The target is an ester cyclase from Tabrizicola sp. TH137, and the sequence shown may be one domain of it.

Target sequence: MRIFYETFNQNDPNLLDQIIAEDWVHIPAGQGEEPGREGFKKMIPGFAATFADGNLVIEDIVQEGNKVAVRSTYTAKQIGPFAGFPAKGREFTIMTIDIHEFNEEGMVQTTWHLEDWLGGLFQMGAFEQ

Starting nanobody, numbered sequentially along the chain: QVQLQESGGGSVQPGGSLTLSCAASGYTFSKYSMGWFRQAPGKENEGVAAITSSDGTTTYADSVKGRFTISRDNAKDTVYLRMNSLKPEDTAIYYCASDFVALLSPRTYDYWGQGTQVTVSS

Backbone model:
């Protein structure tokens, strides 16, 4: 499970080959994200260009059967445009939650996710005059 | 450094019993789920049993249900596999493994022990 989160900490999309299925479903998909594992891997360089010093830390895990909920903390510094707002070089810390569903082969088949990007945008100064 | 060390393997006759132990060190054991896996000659590594860190919920492969019991002792940083009614088909190298998630798939586990041999023969 840790490998999914290390993908973002190491900015290494090829780590996803070890943990998510080729036809993995990302819910919701990001704007412009192509379907499947390869589509998500293409989004990672843009994320790395937007946020420096990213550190995604698993805080808590709850499992029932093949579904796993992961609560994490993401800390980074905005260095590129995000959500239509220019970078002000500010650090932010947000909570993230993922629910992963594993298939019978032990790969993640579906991930539902939510990040506190609204809280992050306030910390990044997006709404300041 | 995370270390997992299995013990308790050996040779037994069909119908016999063994208990395997796996001592963990180098991390906070109580935050990690544990699994037992086995690999017989010429076969793929397969999940045998797993136990969650959160509430101790157990999962077993169909081939061992009712015969094997996984348990954990967080005070001793140790996971156990009690194996009863052993069959020749249970002959394999047994590995303990550790991850945040308790699944029977070997690919999800980050940390692995060295293995202990279990042989069931007349």

Everything here, from the structures to the changes in binding, is what a computational model predicts and not something anyone observed.

The first candidate changed four nanobody residues: Thr52 to Ile in CDR2, and Ala102 to Lys, Leu103 to Ser and Asp110 to Tyr in CDR3. In the starting design, which was the current lead, Thr52 rested against the target's Gln63, and the backbone of Ala102 hydrogen-bonded to that same residue. Leu103 sat on Phe102 of the target, and Asp110 formed a salt bridge with its Arg2. The quadruple variant was predicted to underperform the current lead, which stayed as it was. The model could not place the variant reliably, so there were no new contacts to read. One likely factor is that Tyr has no negative charge to offer Arg2, though the four mutations can't be separated.

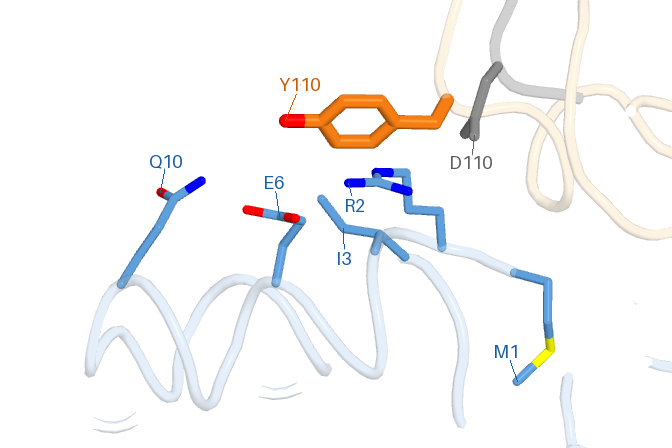
Close-up of Asp110 to Tyr, with the old side chain in gray, the new one in orange and the target's residues, including Met1 and Arg2, in blue. In every panel, a dashed line is a polar contact in that particular model; some don't hold up in repeat predictions, and the text doesn't count them.

The next candidate combined Thr52 to Arg with two CDR3 mutations, Arg107 to Lys and Thr108 to Asn. Arg107 reached the backbone of the target's Glu105 with a hydrogen bond and lay against Gly106 and Met107. Thr108 paired backbone to backbone with Met1 and touched Phe102 and Gly106. Honestly, the triple mutant looked like a step backward in the predictions, and the lead was kept. Again there was no trustworthy placement, so the contacts don't say which mutation was at fault.

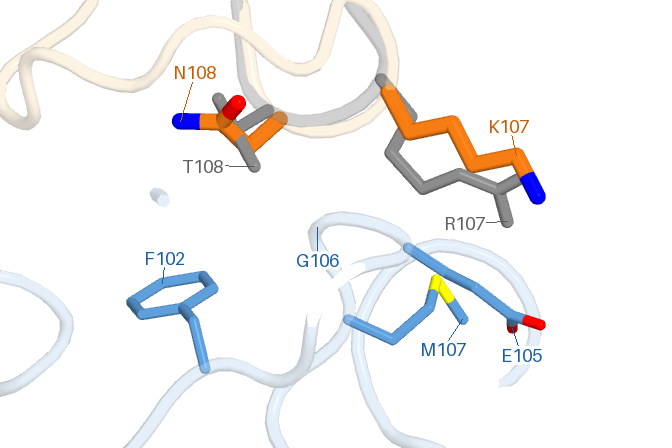
Close-up of Thr108 to Asn and Arg107 to Lys, with the target's Phe102, Glu105, Gly106 and Met107.

Another candidate, still built on the starting design, carried Phe100 to His, Ala102 to Leu and Arg107 to Lys, all in CDR3. Phe100 was buried against Ile58 and Ile61, two strand residues of the target. The comment on this one is that the trio seems to hurt predicted binding, and by a wide margin, so nothing was carried forward. The variant's pose was too uncertain to interpret. His is more polar than Phe, which probably suits a pair of isoleucines less well, but the other two mutations may share the blame.

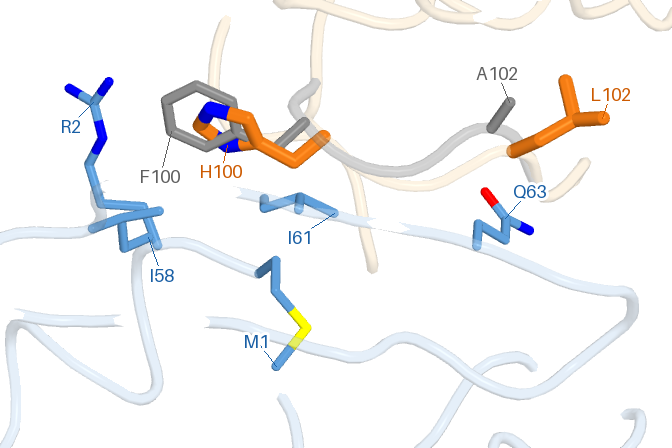
Close-up of Phe100 to His and Ala102 to Leu, with the target's Ile58, Ile61 and Gln63 among the residues drawn.

Next came Asp99 to Glu, Arg107 to Lys and Tyr111 to Thr. In the lead, the Asp99 side chain hydrogen-bonded to the backbone of the target's Met1, while Tyr111 only grazed Arg2. The variant's predicted binding paralleled that of the current lead, which was retained. Here the model did give a usable pose. Glu99 hydrogen-bonded to the backbone of both Met1 and Arg2, and Thr111 hydrogen-bonded to Arg2, but Lys107 made only glancing contact with Gln18 and Glu105. Gains near the target's N-terminus may have offset what was lost at 107.

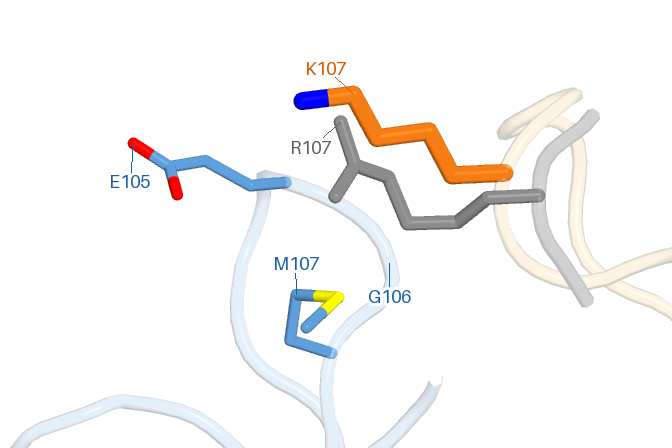
Close-up of Arg107 to Lys, with the target's Glu105, Gly106 and Met107.

The following candidate took Asp99 to Asn, Arg107 to Gly and Asp110 to Leu. Two of these residues were already known for polar contacts, Arg107 with the backbone of Glu105 and Asp110 with Arg2. Honestly, this mutant looked like a large step backward in predicted binding, and the lead did not change. No reliable pose came out of it. A plausible reading is that Gly and Leu can't replace the charged side chains at 107 and 110, with the share of each unknown.

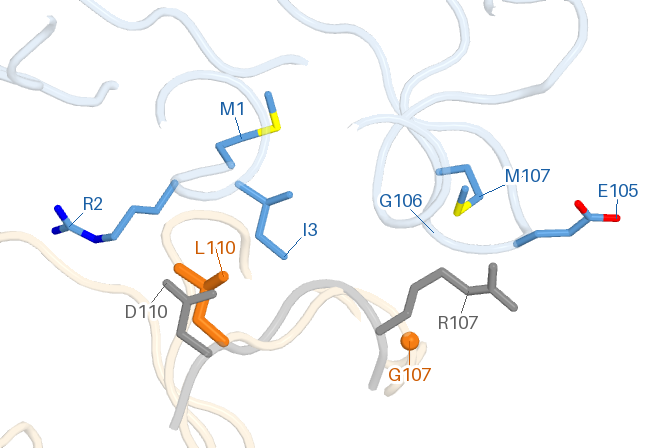
Close-up of Asp110 to Leu and Arg107 to Gly, with the target's Arg2, Glu105, Gly106 and Met107 among the residues drawn.

Then came Lys31 to Arg in CDR1, with Phe100 to Leu and Ser105 to Lys in CDR3. Lys31 had no lasting contact with the target, Phe100 covered Ile58 and Ile61, and the Ser105 side chain hydrogen-bonded to the backbone of Glu105. Together these mutations seem to help binding, according to the prediction, and all three were carried into a new lead. Arg31 now hydrogen-bonded to the backbone of Ile58, Leu100 kept its contact with Ile61, and Lys105 hydrogen-bonded to the backbone of Glu104 while lying against Gly106. Asp99 lost its hydrogen bond to Met1. A positive charge at 105 probably suits the neighboring Glu104 and Glu105, but the gain belongs to the set.

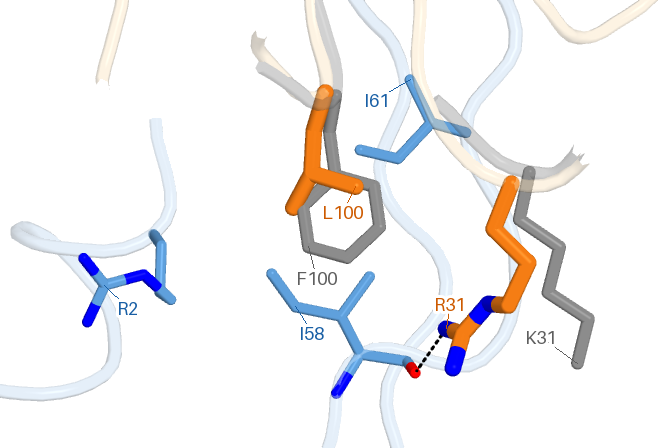
Close-up of Phe100 to Leu and Lys31 to Arg, with the target's Arg2, Ile58 and Ile61.

On that lead, the next candidate made four changes: Arg31 to Pro, Ser54 to Leu in CDR2, Asp99 to Leu and Arg107 to Phe. Ser54 and Asp99 were marginal, brushing Ile61 and Met1 of the target, whereas Arg31 and Arg107 both held backbone hydrogen bonds. The variant was predicted to underperform the current lead badly, and the mutations were dropped. Its pose was not dependable. Neither Pro nor Phe has a side chain that can hydrogen-bond, which may account for part of the loss.

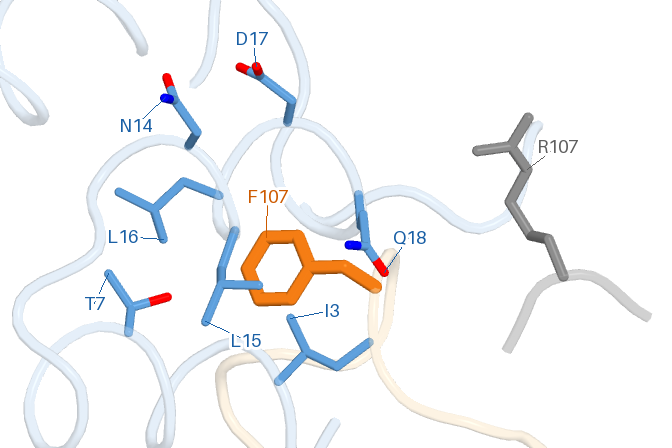
Close-up of Arg107 to Phe, with the variant laid onto the earlier design's pose, near the target's Ile3, Leu15 and Gln18.

A single mutation followed, Thr108 to Asn. In this lead, Thr108 sat against Gly106 of the target. Honestly, the mutant looked like a wash in the predictions, so Thr108 stayed. Asn108 kept the contact with Gly106 and added a side-chain hydrogen bond to its backbone. The contacts alone don't explain why that brought no predicted gain.

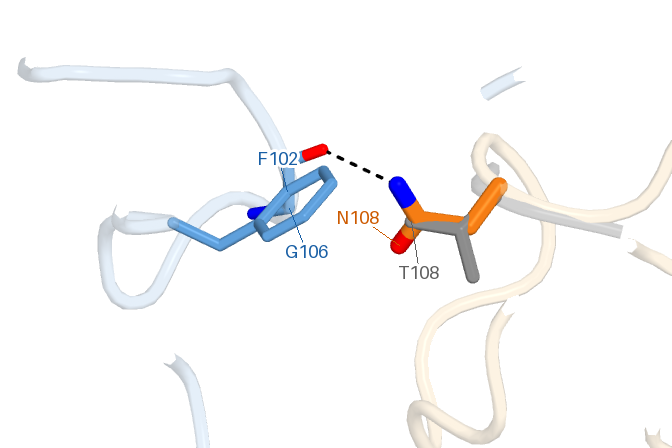
Close-up of Thr108 to Asn, with the target's Phe102 and Gly106.

Val101 to Ser, also made alone, tested a residue in the middle of CDR3 that nestled against the target's Met1 and Val68. The comment here is that it seems to hurt binding severely, as far as the model can tell, and Val101 was kept. The new pose could not be trusted. Since nothing else changed, the loss can be assigned to this position, and the likely reason is that a small polar side chain is a poor partner for two hydrophobic ones.

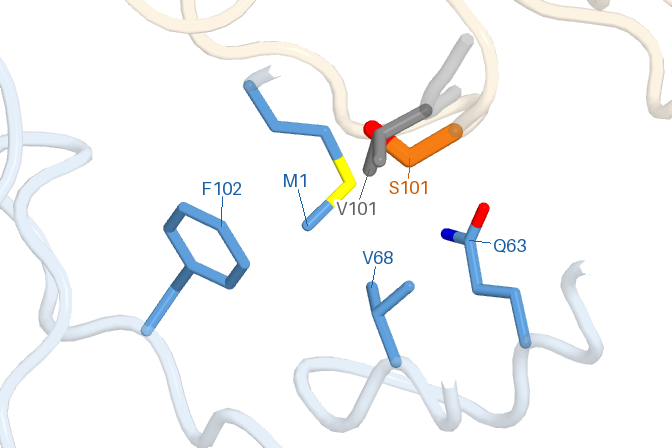
Close-up of Val101 to Ser, with the target's Met1, Gln63, Val68 and Phe102.

The next candidate combined Arg31 to Trp, Ser54 to Ala and Asp110 to Ser. At stake were the hydrogen bond from Arg31 to the backbone of Ile58 and the salt bridge from Asp110 to Arg2. The variant's predicted binding fell short of the current lead, which stood. Trp31 found no stable contact, Ala54 brushed Ile61 much as Ser54 had, and Ser110 only skimmed Arg2 and Ile3. Asp99 did pick up a hydrogen bond to the backbone of Arg2. The uncharged Ser can't form a salt bridge, which probably contributed, alongside the loss at 31.

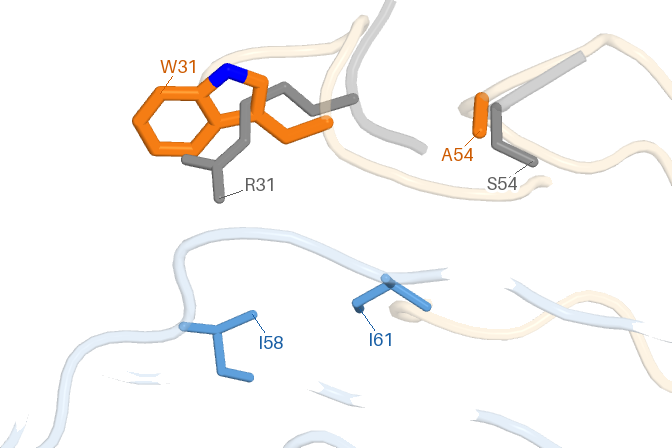
Close-up of Arg31 to Trp and Ser54 to Ala, with the target's Ile58 and Ile61.

After that came Arg31 to Met, Asp99 to Asn and Leu103 to Tyr. Leu103 lay on the target's Phe102, and Asp99 still did little more than touch Met1. Honestly, the triple mutant looked like a big step backward in predicted binding, and the lead was unchanged. With no reliable pose, the contacts can't show which change did the damage. Met31 could not have kept the hydrogen bond made by Arg31, which is one possible cause.

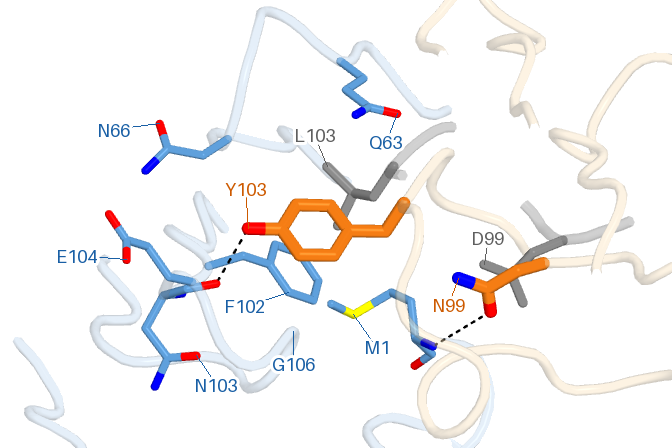
Close-up of Leu103 to Tyr and Asp99 to Asn, with the target's Met1, Gln63, Asn66 and Phe102 among the residues drawn.

Four CDR3 mutations came next: Asp99 to Phe, Leu100 to Trp, Ala102 to Leu and Tyr111 to Phe. Leu100 was in contact with Ile61, the Ala102 backbone was hydrogen-bonded to Gln63, and Tyr111 was at the edge of Arg2. Taken together, they seem to hurt predicted binding a great deal, and none was kept. The model offered no firm placement. Three of the four add considerable bulk, and the loop may not have room for it.

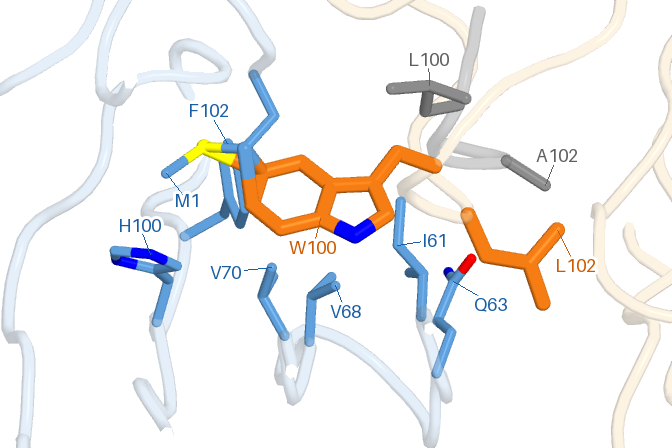
Close-up of Leu100 to Trp and Ala102 to Leu, with the target's Met1, Ile61, Gln63 and Phe102 among the residues drawn.

Asp99 to Gly was then tried by itself, removing a side chain that had only a slight contact with Met1. The variant was predicted to outperform the current lead and replaced it. Gly99 touched nothing steadily, but Leu100 now also contacted Arg2, and Val101 reached Phe102. Perhaps losing the side chain let its neighbors settle closer to the target.

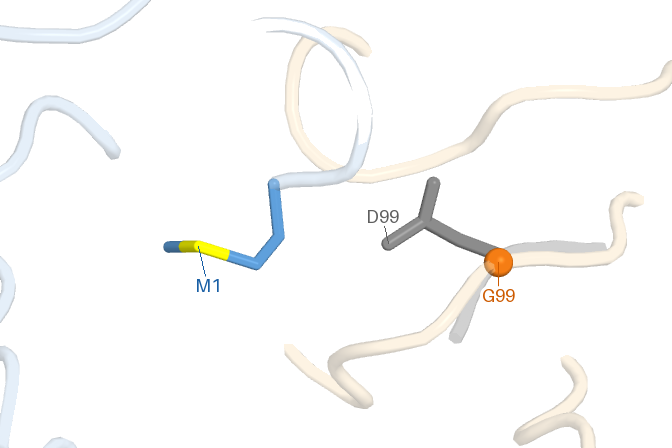
Close-up of Asp99 to Gly, with the target's Met1.

With Gly99 in place, Thr108 to Asn was made again as a single mutation. Thr108 was now in contact with both Phe102 and Gly106. Honestly, this time the mutant looked like an improvement in predicted binding, and Asn108 was carried forward. Its side chain hydrogen-bonded to the backbone of Gly106, while Lys105 gave up its hydrogen bond to Glu104. Asn's polar side chain seems to suit exposed backbone, but the same bond had appeared before without a predicted gain, so the benefit apparently depends on the surrounding loop.

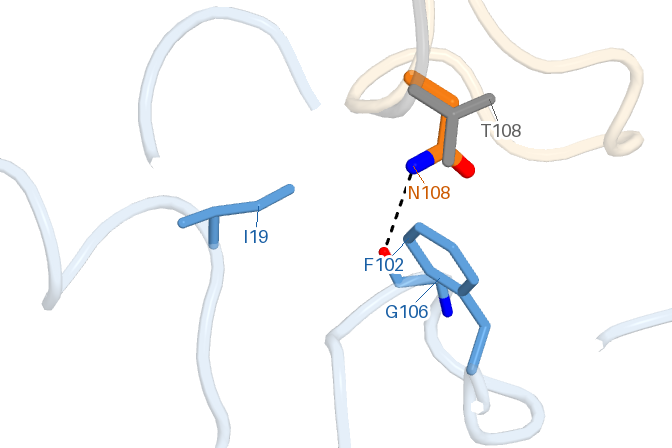
Close-up of Thr108 to Asn, with the target's Ile19, Phe102 and Gly106.

The next candidate joined Tyr32 to His in CDR1, Ser53 to Ala and Thr57 to Ser in CDR2, and Leu103 to Phe in CDR3. Tyr32 hydrogen-bonded to Arg2, Ser53 and Thr57 had no steady contact, and Leu103 covered Phe102. The set seems to help binding, on the model's evidence, and all four mutations entered the new lead. His32 kept the bond to Arg2, and positions 53 and 57 stayed clear of the target. Phe103 spread over Gln63, Asn66, Val68 and Phe102. Its larger aromatic surface is the likeliest contributor, though it was never tested alone.

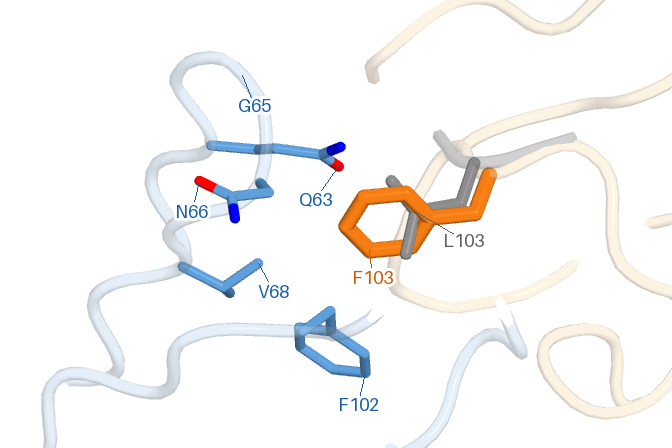
Close-up of Leu103 to Phe, with the target's Gln63, Gly65, Asn66, Val68 and Phe102.

Arg107 to Met was tried next, as a single change. Arg107 was hydrogen-bonded to the backbone of Gln18 and Glu105 and lay against Gly106 and Met107. The variant was predicted to underperform the current lead, so Arg107 stayed. Met107 of the nanobody kept the contacts with Gly106 and Met107 of the target but made no hydrogen bonds. Their loss is the natural explanation.

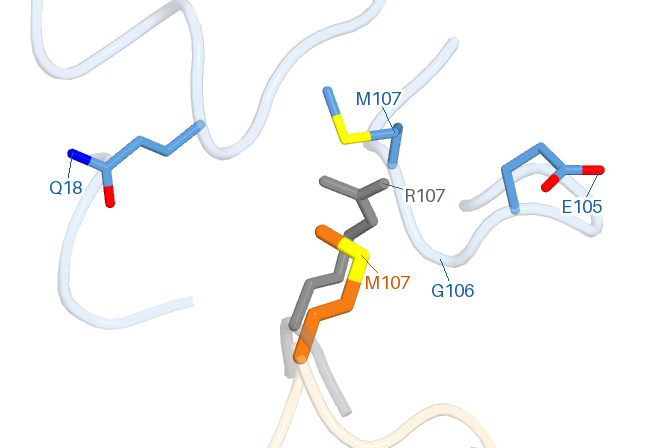
Close-up of Arg107 to Met, with the target's Gln18, Glu105, Gly106 and Met107.

That left the lead with His32 and Phe103 as the best design overall, predicted to bind far better than the start. It carries Lys31 to Arg, Tyr32 to His, Ser53 to Ala, Thr57 to Ser, Asp99 to Gly, Phe100 to Leu, Leu103 to Phe, Ser105 to Lys and Thr108 to Asn.

Final nanobody: QVQLQESGGGSVQPGGSLTLSCAASGYTFSRHSMGWFRQAPGKENEGVAAITASDGSTTYADSVKGRFTISRDNAKDTVYLRMNSLKPEDTAIYYCASGLVAFLKPRNYDYWGQGTQVTVSS

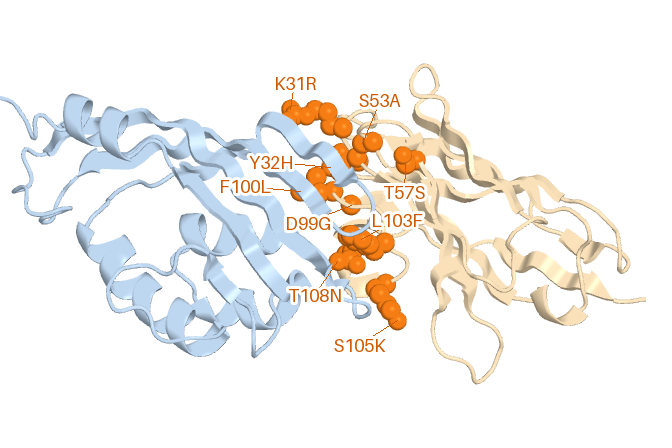
The whole final complex, with the target in pale blue, the binder in pale orange and the side chains that differ from the start as orange spheres.

What the predictions favor for this target is a CDR3 with a hydrophobic center and polar or charged flanks. Position 101 needs a hydrophobic side chain such as Val against Met1 and Val68, and Ser there was costly on its own. Leu at 100 and Phe at 103 suit the neighboring greasy surface, though both arrived in groups. Position 107 favors Arg, whose hydrogen bonds Met could not replace. Lys there appeared only in combinations, one of which broke even.

Position 110 appears to want an acid facing Arg2, since Tyr, Leu and Ser all came in weaker sets. Gly at 99 helped by itself, and Asn at 108 helped once Gly99 was present. Arg at 31 and Lys at 105 look favorable, but only as part of a set. Ala102 is best left small, because both larger replacements sat in losing combinations.

The things to avoid are polar side chains in the hydrophobic center, loss of charge at 107 or 110, and added bulk around 99 to 102. One loose end is the nanobody's Asp55, which sits close to the target's Glu64 with the same charge and was never varied.